The target is an HTH hxlR-type domain-containing protein from Pseudomonadota.

Target sequence: MLLILLENCPRRRIHKILDHKWNSMILYLLSQNPLRTGELQRCMPGISKKMLIQSLKELESYGLINRKVYEVIPPHVSYSLTDIGKKVVEPLFMLYEWADQNEEILDTIEKNMQKTK

Starting antibody, heavy and light variable domains, each numbered sequentially: VH: DVQLQESGPSLVKPSQTLSLTCSVTGDSVSNGMWSWIRKFPGNRLEYMGYVYSARHTFYNPSLKSRISITRDTSKNQYYLDLNSVTTEDTATYYCANGLLTYWGQGTLVTVSA VL: DIVLTQSPATLSVTPGNSVSLSCRASQSVYELLHWYQQKSHESPRLLIKFVDERESGIPSRFSGSGSGTDFTLSINSVETEDFGMYFCQQSYSKLFTFGGGTKLEIK

Modelled complex:
């Protein structure tokens, strides 16, 4: 029997953390390497700079990513996963691997979404 | 600065297992993905795969069940095992970080009877 | 597999002249295309990431351009230290692939 109705249960708690549109994709990208804001944006076509910065601030406030400012000329900012972030990204590999292997299913779902009247 | 150094035998006999170690300094192997790449005679580069954790690796399909990439966070090392080698596996082997920013110096492994 | 085709295979140039190296992808890799230099007996060195972003310490005479399937590495006023092999690499797929390389040699 699955009990998922409690507001503070682990399933609802992790859902709240990953609920925003770009958060899981940012965590996944940072699992590969530390990245600058511009590099993240180029890996996510369609995200506005405003939305990216908002998501980065949120993930930083959750303690999932680190922000580092390099005092060079020109100055730049780099992001990386925290120890907690590295653990949170592990299940995302499974989700993304499934998606990569099931593009035909995703095509069908997207086609159905477009049929809305 | 991140530095990577390959080590292992330079000569392996056909049908044996090629085993290499990458020692990492300046970063922890628990941070991000860690890759192996090889360069064949004739300048062809082949991405072999990466390790992220004991639960998550990626391997080039051309190497399938012959390859294993593992890590040891206490030694700050990660490893390549390539089983059942043939002379076609003769190459210079490189370790590198996840997006191939930092590379080791490379080690030539010759597969010969 | 995403195939990267580099041309020319060999490019002979007199130092001081400028050159362009081509990399073409078998499908769109968007801007996830990177360039490496490899000199004899050395490991590959990252020059340009994400089409046009120079890695730290890379001279400004190196530049990159392109998108989708057609990419170019340009070297303005080639210096003697620039001779060697140049490879493009895509990171769009988790199976990274490399081009066959362009050898830059003295004319």
């Amino acid at each position: 029997m699955l009990l998922i109705l409690l507001e503070n249960c682990p399933r609802r708690r992790i859902h709240k953390i990953l609920d925003h549109k770009w958060n899981s994709m940012i965590l996944y990208l940072l699992s590969q390497n530390p990245l600058r804001t511009g590099e993240l944006q180029r890996c996510m076509p369609g995200i506005s700079k405003k939305m990216l910065i908002q998501s980065l601030k949120e993930l930083e406030s959750y303690g999932l990513i680190n922000r580092k400012v390099y005092e060079v000329i020109p100055p730049h900012v780099s992001y990386s996963l925290t120890d907690i972030g590295k653990k949170v990204v592990e299940p995302l590999f499974m989700l993304y691997e499934w998606a990569d292997q099931n593009e035909e299913i995703l095509d069908t779902i997207e086609k159905n979404m477009q049929k809305t009247k | 600065d991140v530095q990577l150094q390959e080590s292992g035998p330079s000569l392996v006999k056909p049908s044996q297992t090629l085993s290499l170690t990458c020692s990492v300094t300046g970063d922890s192997v628990s941070n991000g993905m860690w890759s192996w790449i090889r360069k064949f005679p004739g300048n062809r580069l082949e991405y072999m795969g990466y390790v992220y954790s004991a639960r998550h690796t990626f391997y080039n399909p051309s190497l399938k069940s012959r390859i294993s990439i593992t890590r040891d966070t206490s030694k700050n090392q990660y490893y390549l095992d390539l089983n059942s080698v043939t002379t076609e596996d003769t190459a210079t082997y490189y370790c590198a970080n996840g997006l191939l920013t930092y590379w080791g110096q490379g080690t030539l492994v010759t597969v010969s009877a | 597999d995403i195939v990267l085709t580099q041309s020319p295979a060999t490019l002979s140039v007199t130092p001081g002249n400028s050159v362009s190296l081509s990399c073409r992808a078998s499908q769109s890799v968007y801007e996830l295309l990177h360039w490496y230099q490899q000199k004899s007996h050395e490991s590959p060195r990252l020059l340009i990431k994400f089409v046009d972003e120079r890695e730290s310490g890379i001279p400004s005479r190196f530049s990159g351009s392109g998108s989708g399937t057609d990419f170019t590495l340009s070297i303005n006023s080639v210096e003697t230290e620039d001779f060697g092999m140049y490879f493009c690499q895509q990171s769009y797929s988790k199976l990274f692939t490399f081009g066959g390389g362009t050898k830059l040699e003295i004319k």

Every structure and every statement about binding here is computed from a modelled interface, not measured.

Round 1 puts isoleucine in place of heavy Ser30 (CDR-H1) and proline in place of heavy Tyr52 (CDR-H2). Against the parent, the pair is predicted to leave a far poorer binder, so the parent stays. Ser30 only grazes target Lys86, but Tyr52 packs against target Ser31, Val89, Glu90 and Phe93, and its side chain hydrogen-bonds to the backbone of Lys86. Neither new residue is placed with confidence. Proline has no aromatic ring or hydroxyl, which probably matters here.

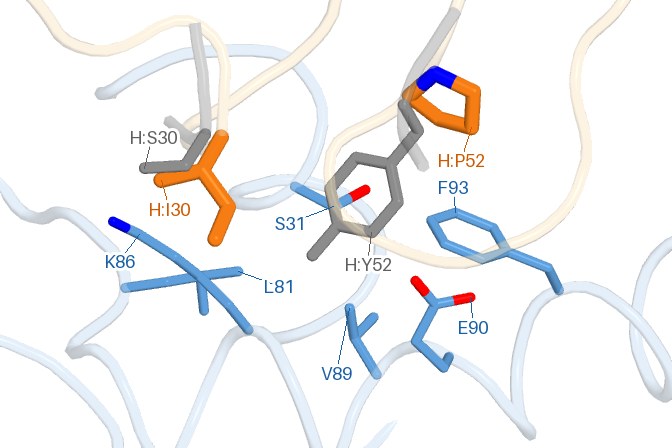
Heavy Tyr52 to proline and heavy Ser30 to isoleucine, with the old side chains gray, the new ones orange and target residues including Lys86, Glu90 and Phe93 blue. These views use one predicted model apiece and draw its polar contacts as dashes; the text goes by what most predictions agree on, which may be fewer bonds.

Round 2 is a single mutation, alanine in place of heavy Ser53 in CDR-H2. The predicted binding verdict is worsened, and the parent is kept. Ser53 hydrogen-bonds to target Glu90. Alanine cannot form that bond through its side chain, a likely reason for the loss, though the model gives no reliable placement for it.

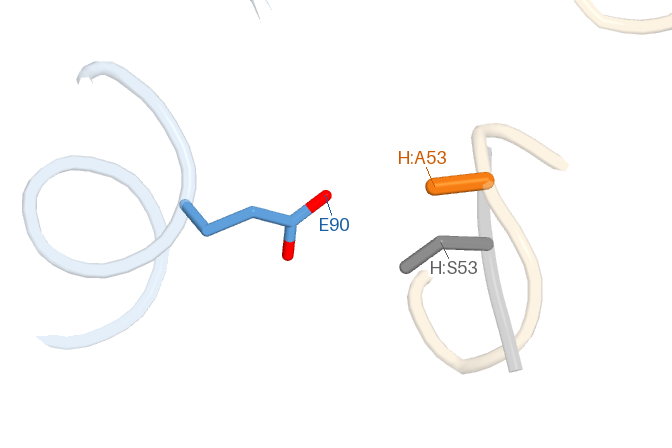
Heavy Ser53 to alanine, beside target Glu90.

Round 3 moves to CDR-L2, with aspartate in place of light Phe50 and lysine in place of light Glu53. On this pair, predicted binding suffers badly, and the parent stands. Phe50 packs on target Glu39, Arg42 and Cys43, and its backbone hydrogen-bonds to Arg42. Glu53 forms salt bridges with target Arg36 and Arg42, although it also sits near the like-charged Glu39. The new contacts are uncertain, but lysine at 53 would plausibly repel the two arginines.

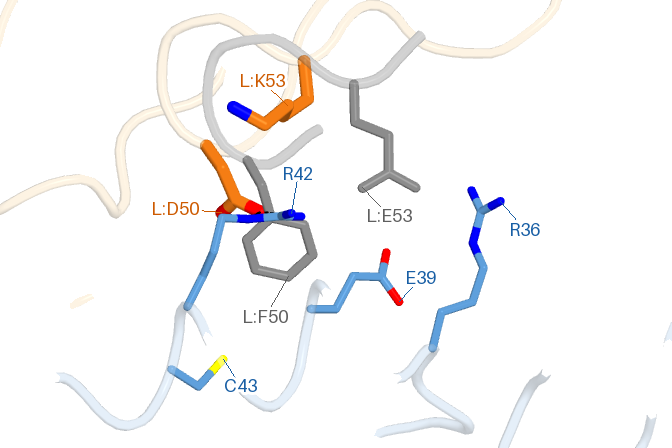
Light Phe50 to aspartate and light Glu53 to lysine, near target Arg36, Glu39, Arg42 and Cys43.

Round 4 combines isoleucine in place of heavy Tyr52 with tyrosine in place of heavy Gly98 in CDR-H3. The variant's predicted grip on the target is looser than before, and it is not carried forward. Gly98 makes only marginal contact with target Gln32 and Asn33, while Tyr52 has the packing and hydrogen bond described in round 1. Isoleucine is greasy but lacks the hydroxyl, which may be part of the cost; the model cannot place either new side chain dependably.

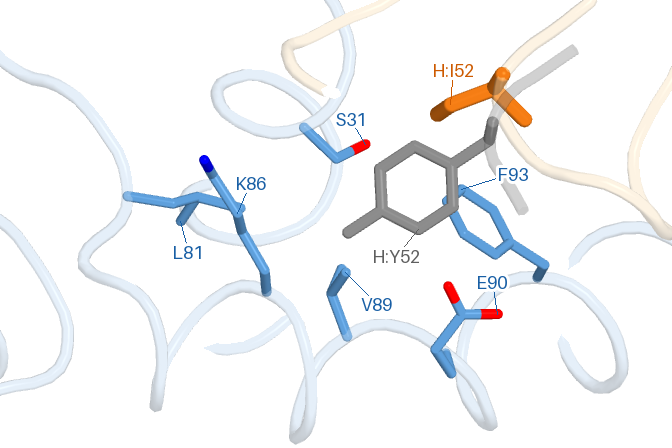
Heavy Tyr52 to isoleucine, among target residues including Ser31, Lys86, Val89 and Phe93.

Round 5 carries three mutations: asparagine in place of heavy Tyr52, tryptophan in place of heavy His56 (CDR-H2) and arginine in place of light Phe50. The model says they greatly weaken the interface, and the parent remains. His56 packs on target Phe93; Tyr52 and Phe50 both lose their aromatic rings. Arginine at light 50 would also bring positive charge towards target Arg42, a plausible penalty. With no settled new contacts, the three effects cannot be separated.

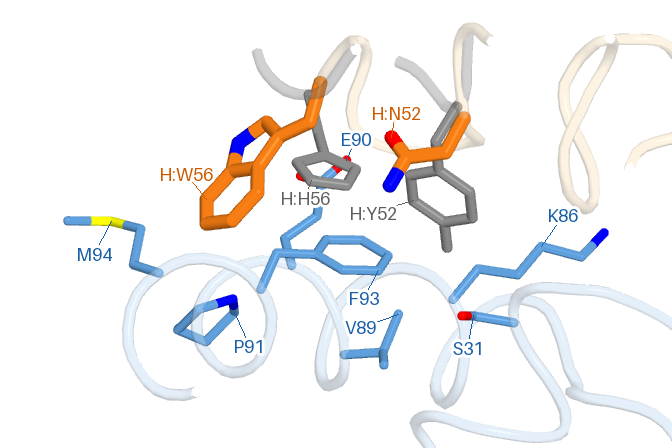
Heavy Tyr52 to asparagine and heavy His56 to tryptophan, near target residues including Lys86, Glu90 and Phe93.

Round 6 has glutamate in place of heavy Ser53, lysine in place of heavy Arg55 (CDR-H2) and glycine in place of light Asp52 (CDR-L2). Against the parent, this trio is predicted to make a far poorer binder, and it is dropped. Ser53 hydrogen-bonds to target Glu90, Arg55 merely skims that residue, and Asp52 forms a salt bridge with target Arg42. Glutamate at 53 probably meets repulsion from Glu90, but no new contact is modelled with confidence and no single mutation can be blamed.

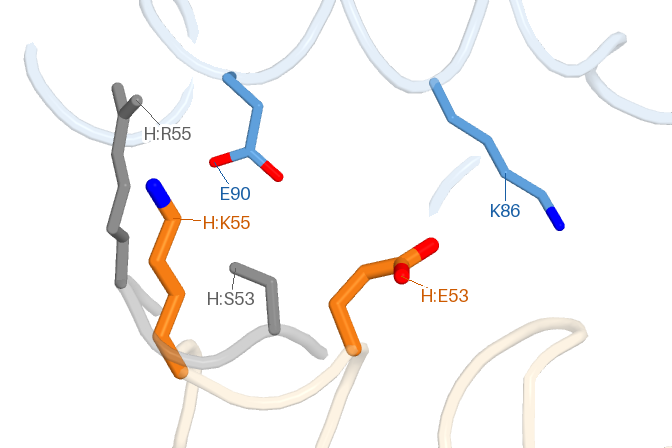
Heavy Ser53 to glutamate and heavy Arg55 to lysine, near target Lys86 and Glu90.

Round 7 works in CDR-H1, with threonine in place of heavy Ser30 and tryptophan in place of heavy Met33. The predicted verdict is improved, and this variant becomes the parent. Met33 packed on target Gln32 and Phe93. Trp33 now packs on Ser31 and Gln32, hydrogen-bonds to Ser31 and makes a backbone-to-backbone hydrogen bond with Gln32, while the backbone of Thr30 hydrogen-bonds to Lys86. Tryptophan's larger aromatic surface likely helps, though the pair was only tested together.

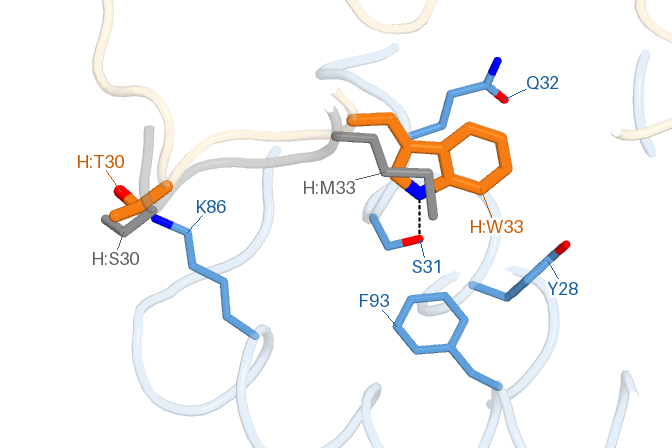
Heavy Met33 to tryptophan and heavy Ser30 to threonine, near target Tyr28, Ser31, Gln32, Lys86 and Phe93.

Round 8 brings alanine in place of heavy His56, tyrosine in place of heavy Asn97 (CDR-H3) and arginine in place of light Ser91 (CDR-L3). On this set, predicted binding improves, and the variant is the new parent. Ala56 still packs on target Phe93, which Trp33 and heavy Tyr50 now also reach. Tyr97 exchanges a hydrogen bond to target Asn33 for packing against it, perhaps using its broader ring. Arg91, like the serine before it, has no steady target contact here. The credit belongs to the set.

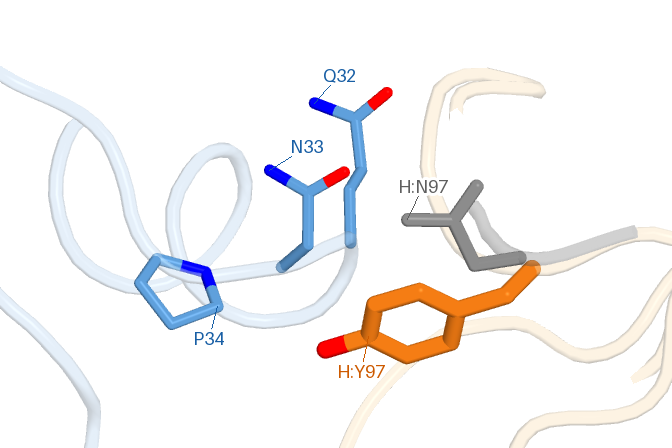
Heavy Asn97 to tyrosine, near target Gln32, Asn33 and Pro34.

Round 9 is one mutation, glycine in place of heavy Leu100 in CDR-H3. The variant's predicted grip is tighter than before, and it becomes the parent. Neither residue touches the target steadily, so direct contacts do not explain the gain. Elsewhere, Trp33 regains packing on target Ser31, light Tyr30 packs on Pro45 and light Glu31 on Arg42, while heavy Leu99 loses its packing on Asn33. An indirect effect of the smaller residue is possible, but unproven.

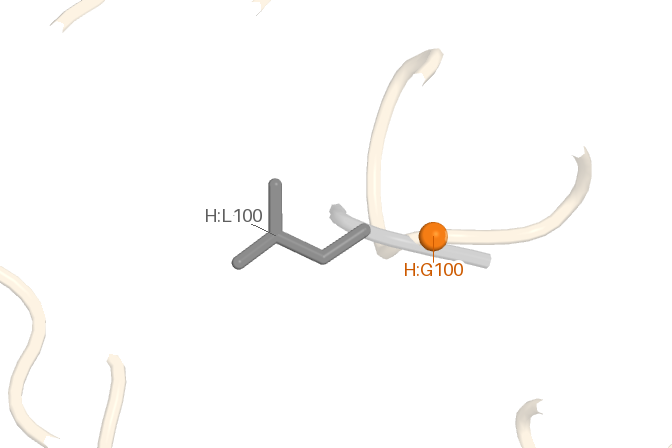
Heavy Leu100 to glycine, with no target residue close enough to be drawn.

Round 10 puts histidine in place of heavy Tyr52, glutamine in place of light Tyr30 (CDR-L1) and asparagine in place of light Asp52. The model says these mutations severely weaken the interface, so the parent is retained. They disturb the Tyr52 contacts, the packing of Tyr30 on target Pro45 and the salt bridge from Asp52 to target Arg42. Asparagine is neutral and cannot keep that salt bridge, a likely contributor, but the replacements have no dependable pose.

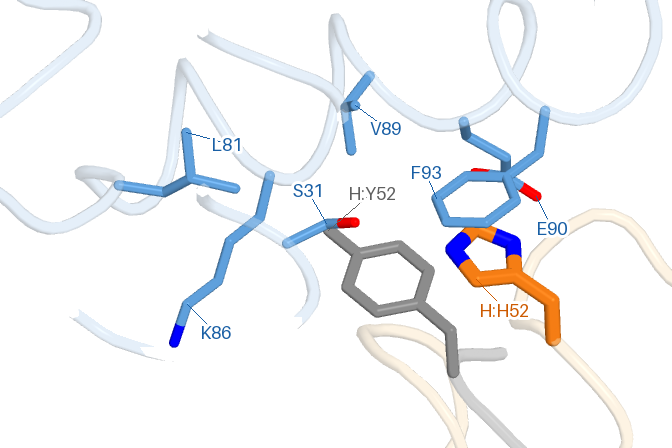
Heavy Tyr52 to histidine, near target residues including Ser31, Lys86, Val89 and Phe93.

Round 11 pairs tyrosine in place of heavy Ser53 with lysine in place of light Glu31 in CDR-L1. Against the parent, the pair is predicted to leave a far poorer binder, and it goes no further. Ser53 hydrogen-bonds to target Glu90; Glu31 packs on target Arg42 and forms a salt bridge with it. Lysine would turn that attraction into repulsion, a reasonable suspicion given that neither new side chain is confidently positioned.

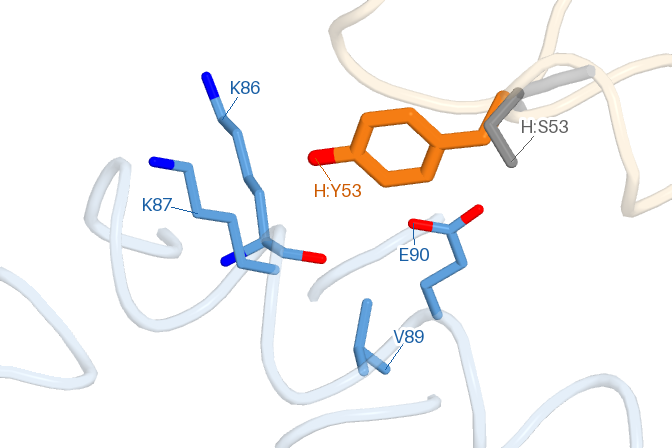
Heavy Ser53 to tyrosine, near target Lys86, Lys87, Val89 and Glu90.

Round 12 tests light Phe50 alone, with asparagine in its place. The predicted verdict is much worsened, and the parent holds. Phe50 packs on target Leu35, Glu39, Arg42 and Cys43, with its backbone hydrogen-bonded to Arg42. Asparagine is smaller, polar and not aromatic, so it probably cannot supply the same packing; its own contacts remain unclear.

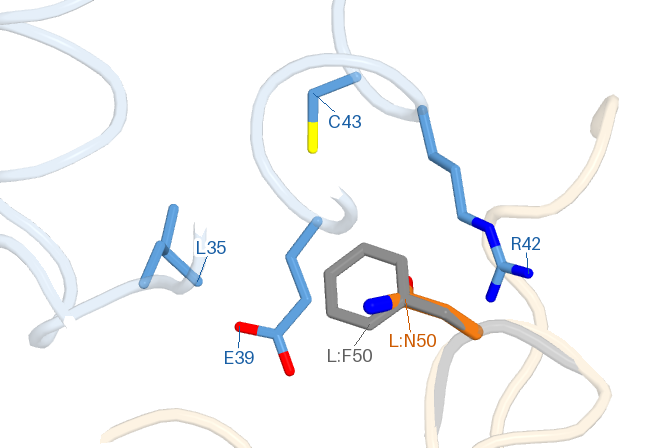
Light Phe50 to asparagine, near target Leu35, Glu39, Arg42 and Cys43.

Round 13 alters CDR-L1, with isoleucine in place of light Tyr30 and tryptophan in place of light Glu31. On this pair, predicted binding suffers heavily, and the parent is unchanged. Ile30 only brushes target Pro45, where Tyr30 packed. Trp31 still packs on target Arg42 but loses the salt bridge, suggesting that packing alone does not replace the negative charge.

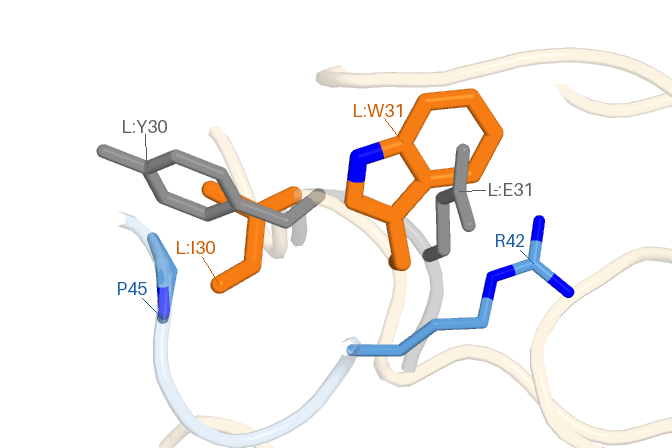
Light Glu31 to tryptophan and light Tyr30 to isoleucine, near target Arg42 and Pro45.

Round 14 combines serine in place of heavy Asn31 (CDR-H1), tryptophan in place of light Glu31 and asparagine in place of light Arg91. The variant's predicted grip is far looser than before, and it is set aside. In the parent, Asn31 hydrogen-bonds to target Lys86, Glu31 pairs with Arg42, and Arg91 now hydrogen-bonds to Gln32. Losing the charge at light 31 is again a plausible cost, but the new contacts are unresolved and the shares unknown.

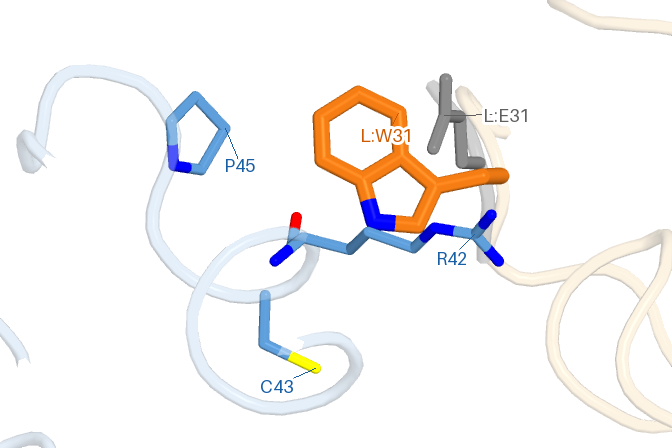
Light Glu31 to tryptophan, near target Arg42, Cys43 and Pro45.

Round 15 puts leucine in place of light Lys94 in CDR-L3. The model says this leaves the interface about as strong as before, and the parent is kept. Lys94 forms salt bridges with target Glu97 and Asp100; uncharged Leu94 only grazes Tyr28 and Asp100. Those salt bridges apparently add little to the prediction, for reasons the contacts do not show.

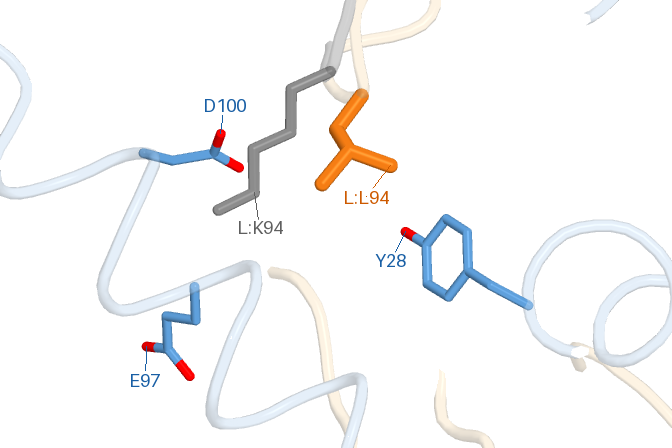
Light Lys94 to leucine, near target Tyr28, Glu97 and Asp100.

The best design overall is the round 9 variant, predicted to bind far better than the starting antibody, with moderate confidence in its interface: VH: DVQLQESGPSLVKPSQTLSLTCSVTGDSVTNGWWSWIRKFPGNRLEYMGYVYSARATFYNPSLKSRISITRDTSKNQYYLDLNSVTTEDTATYYCAYGLGTYWGQGTLVTVSA VL: DIVLTQSPATLSVTPGNSVSLSCRASQSVYELLHWYQQKSHESPRLLIKFVDERESGIPSRFSGSGSGTDFTLSINSVETEDFGMYFCQQRYSKLFTFGGGTKLEIK

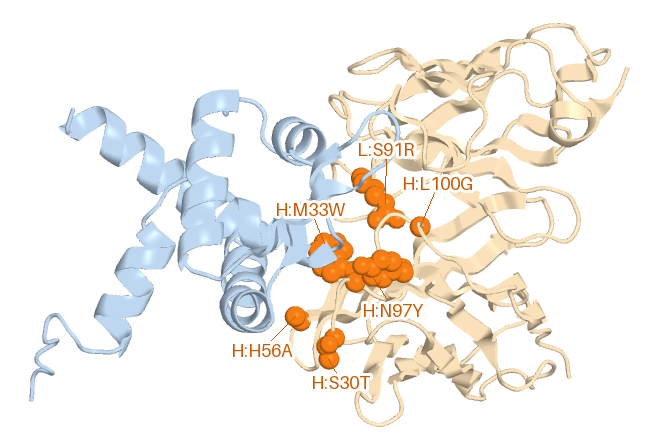
The whole final complex, with the target pale blue, the binder pale orange and the side chains that differ from the start shown as orange spheres.

The predictions favor a binder that meets this target with two different surfaces. On the heavy chain, keep tyrosine at 52: proline, isoleucine, asparagine and histidine all accompanied losses, though never alone. Keep serine at 53, where alanine alone was worse and the bundles with glutamate or tyrosine fared worse still. Tryptophan at 33 is favored alongside threonine at 30, and glycine at 100 on its own evidence. Alanine at 56 and tyrosine at 97 are supported only as part of a set.

On the light chain, position 50 needs phenylalanine; asparagine alone was costly, and aspartate and arginine failed in combinations. Around target Arg36 and Arg42, acidic side chains at 31, 52 and 53 look valuable, so avoid neutral or positive replacements there, remembering that none was tested alone. Position 94 looks tolerant, at least of leucine.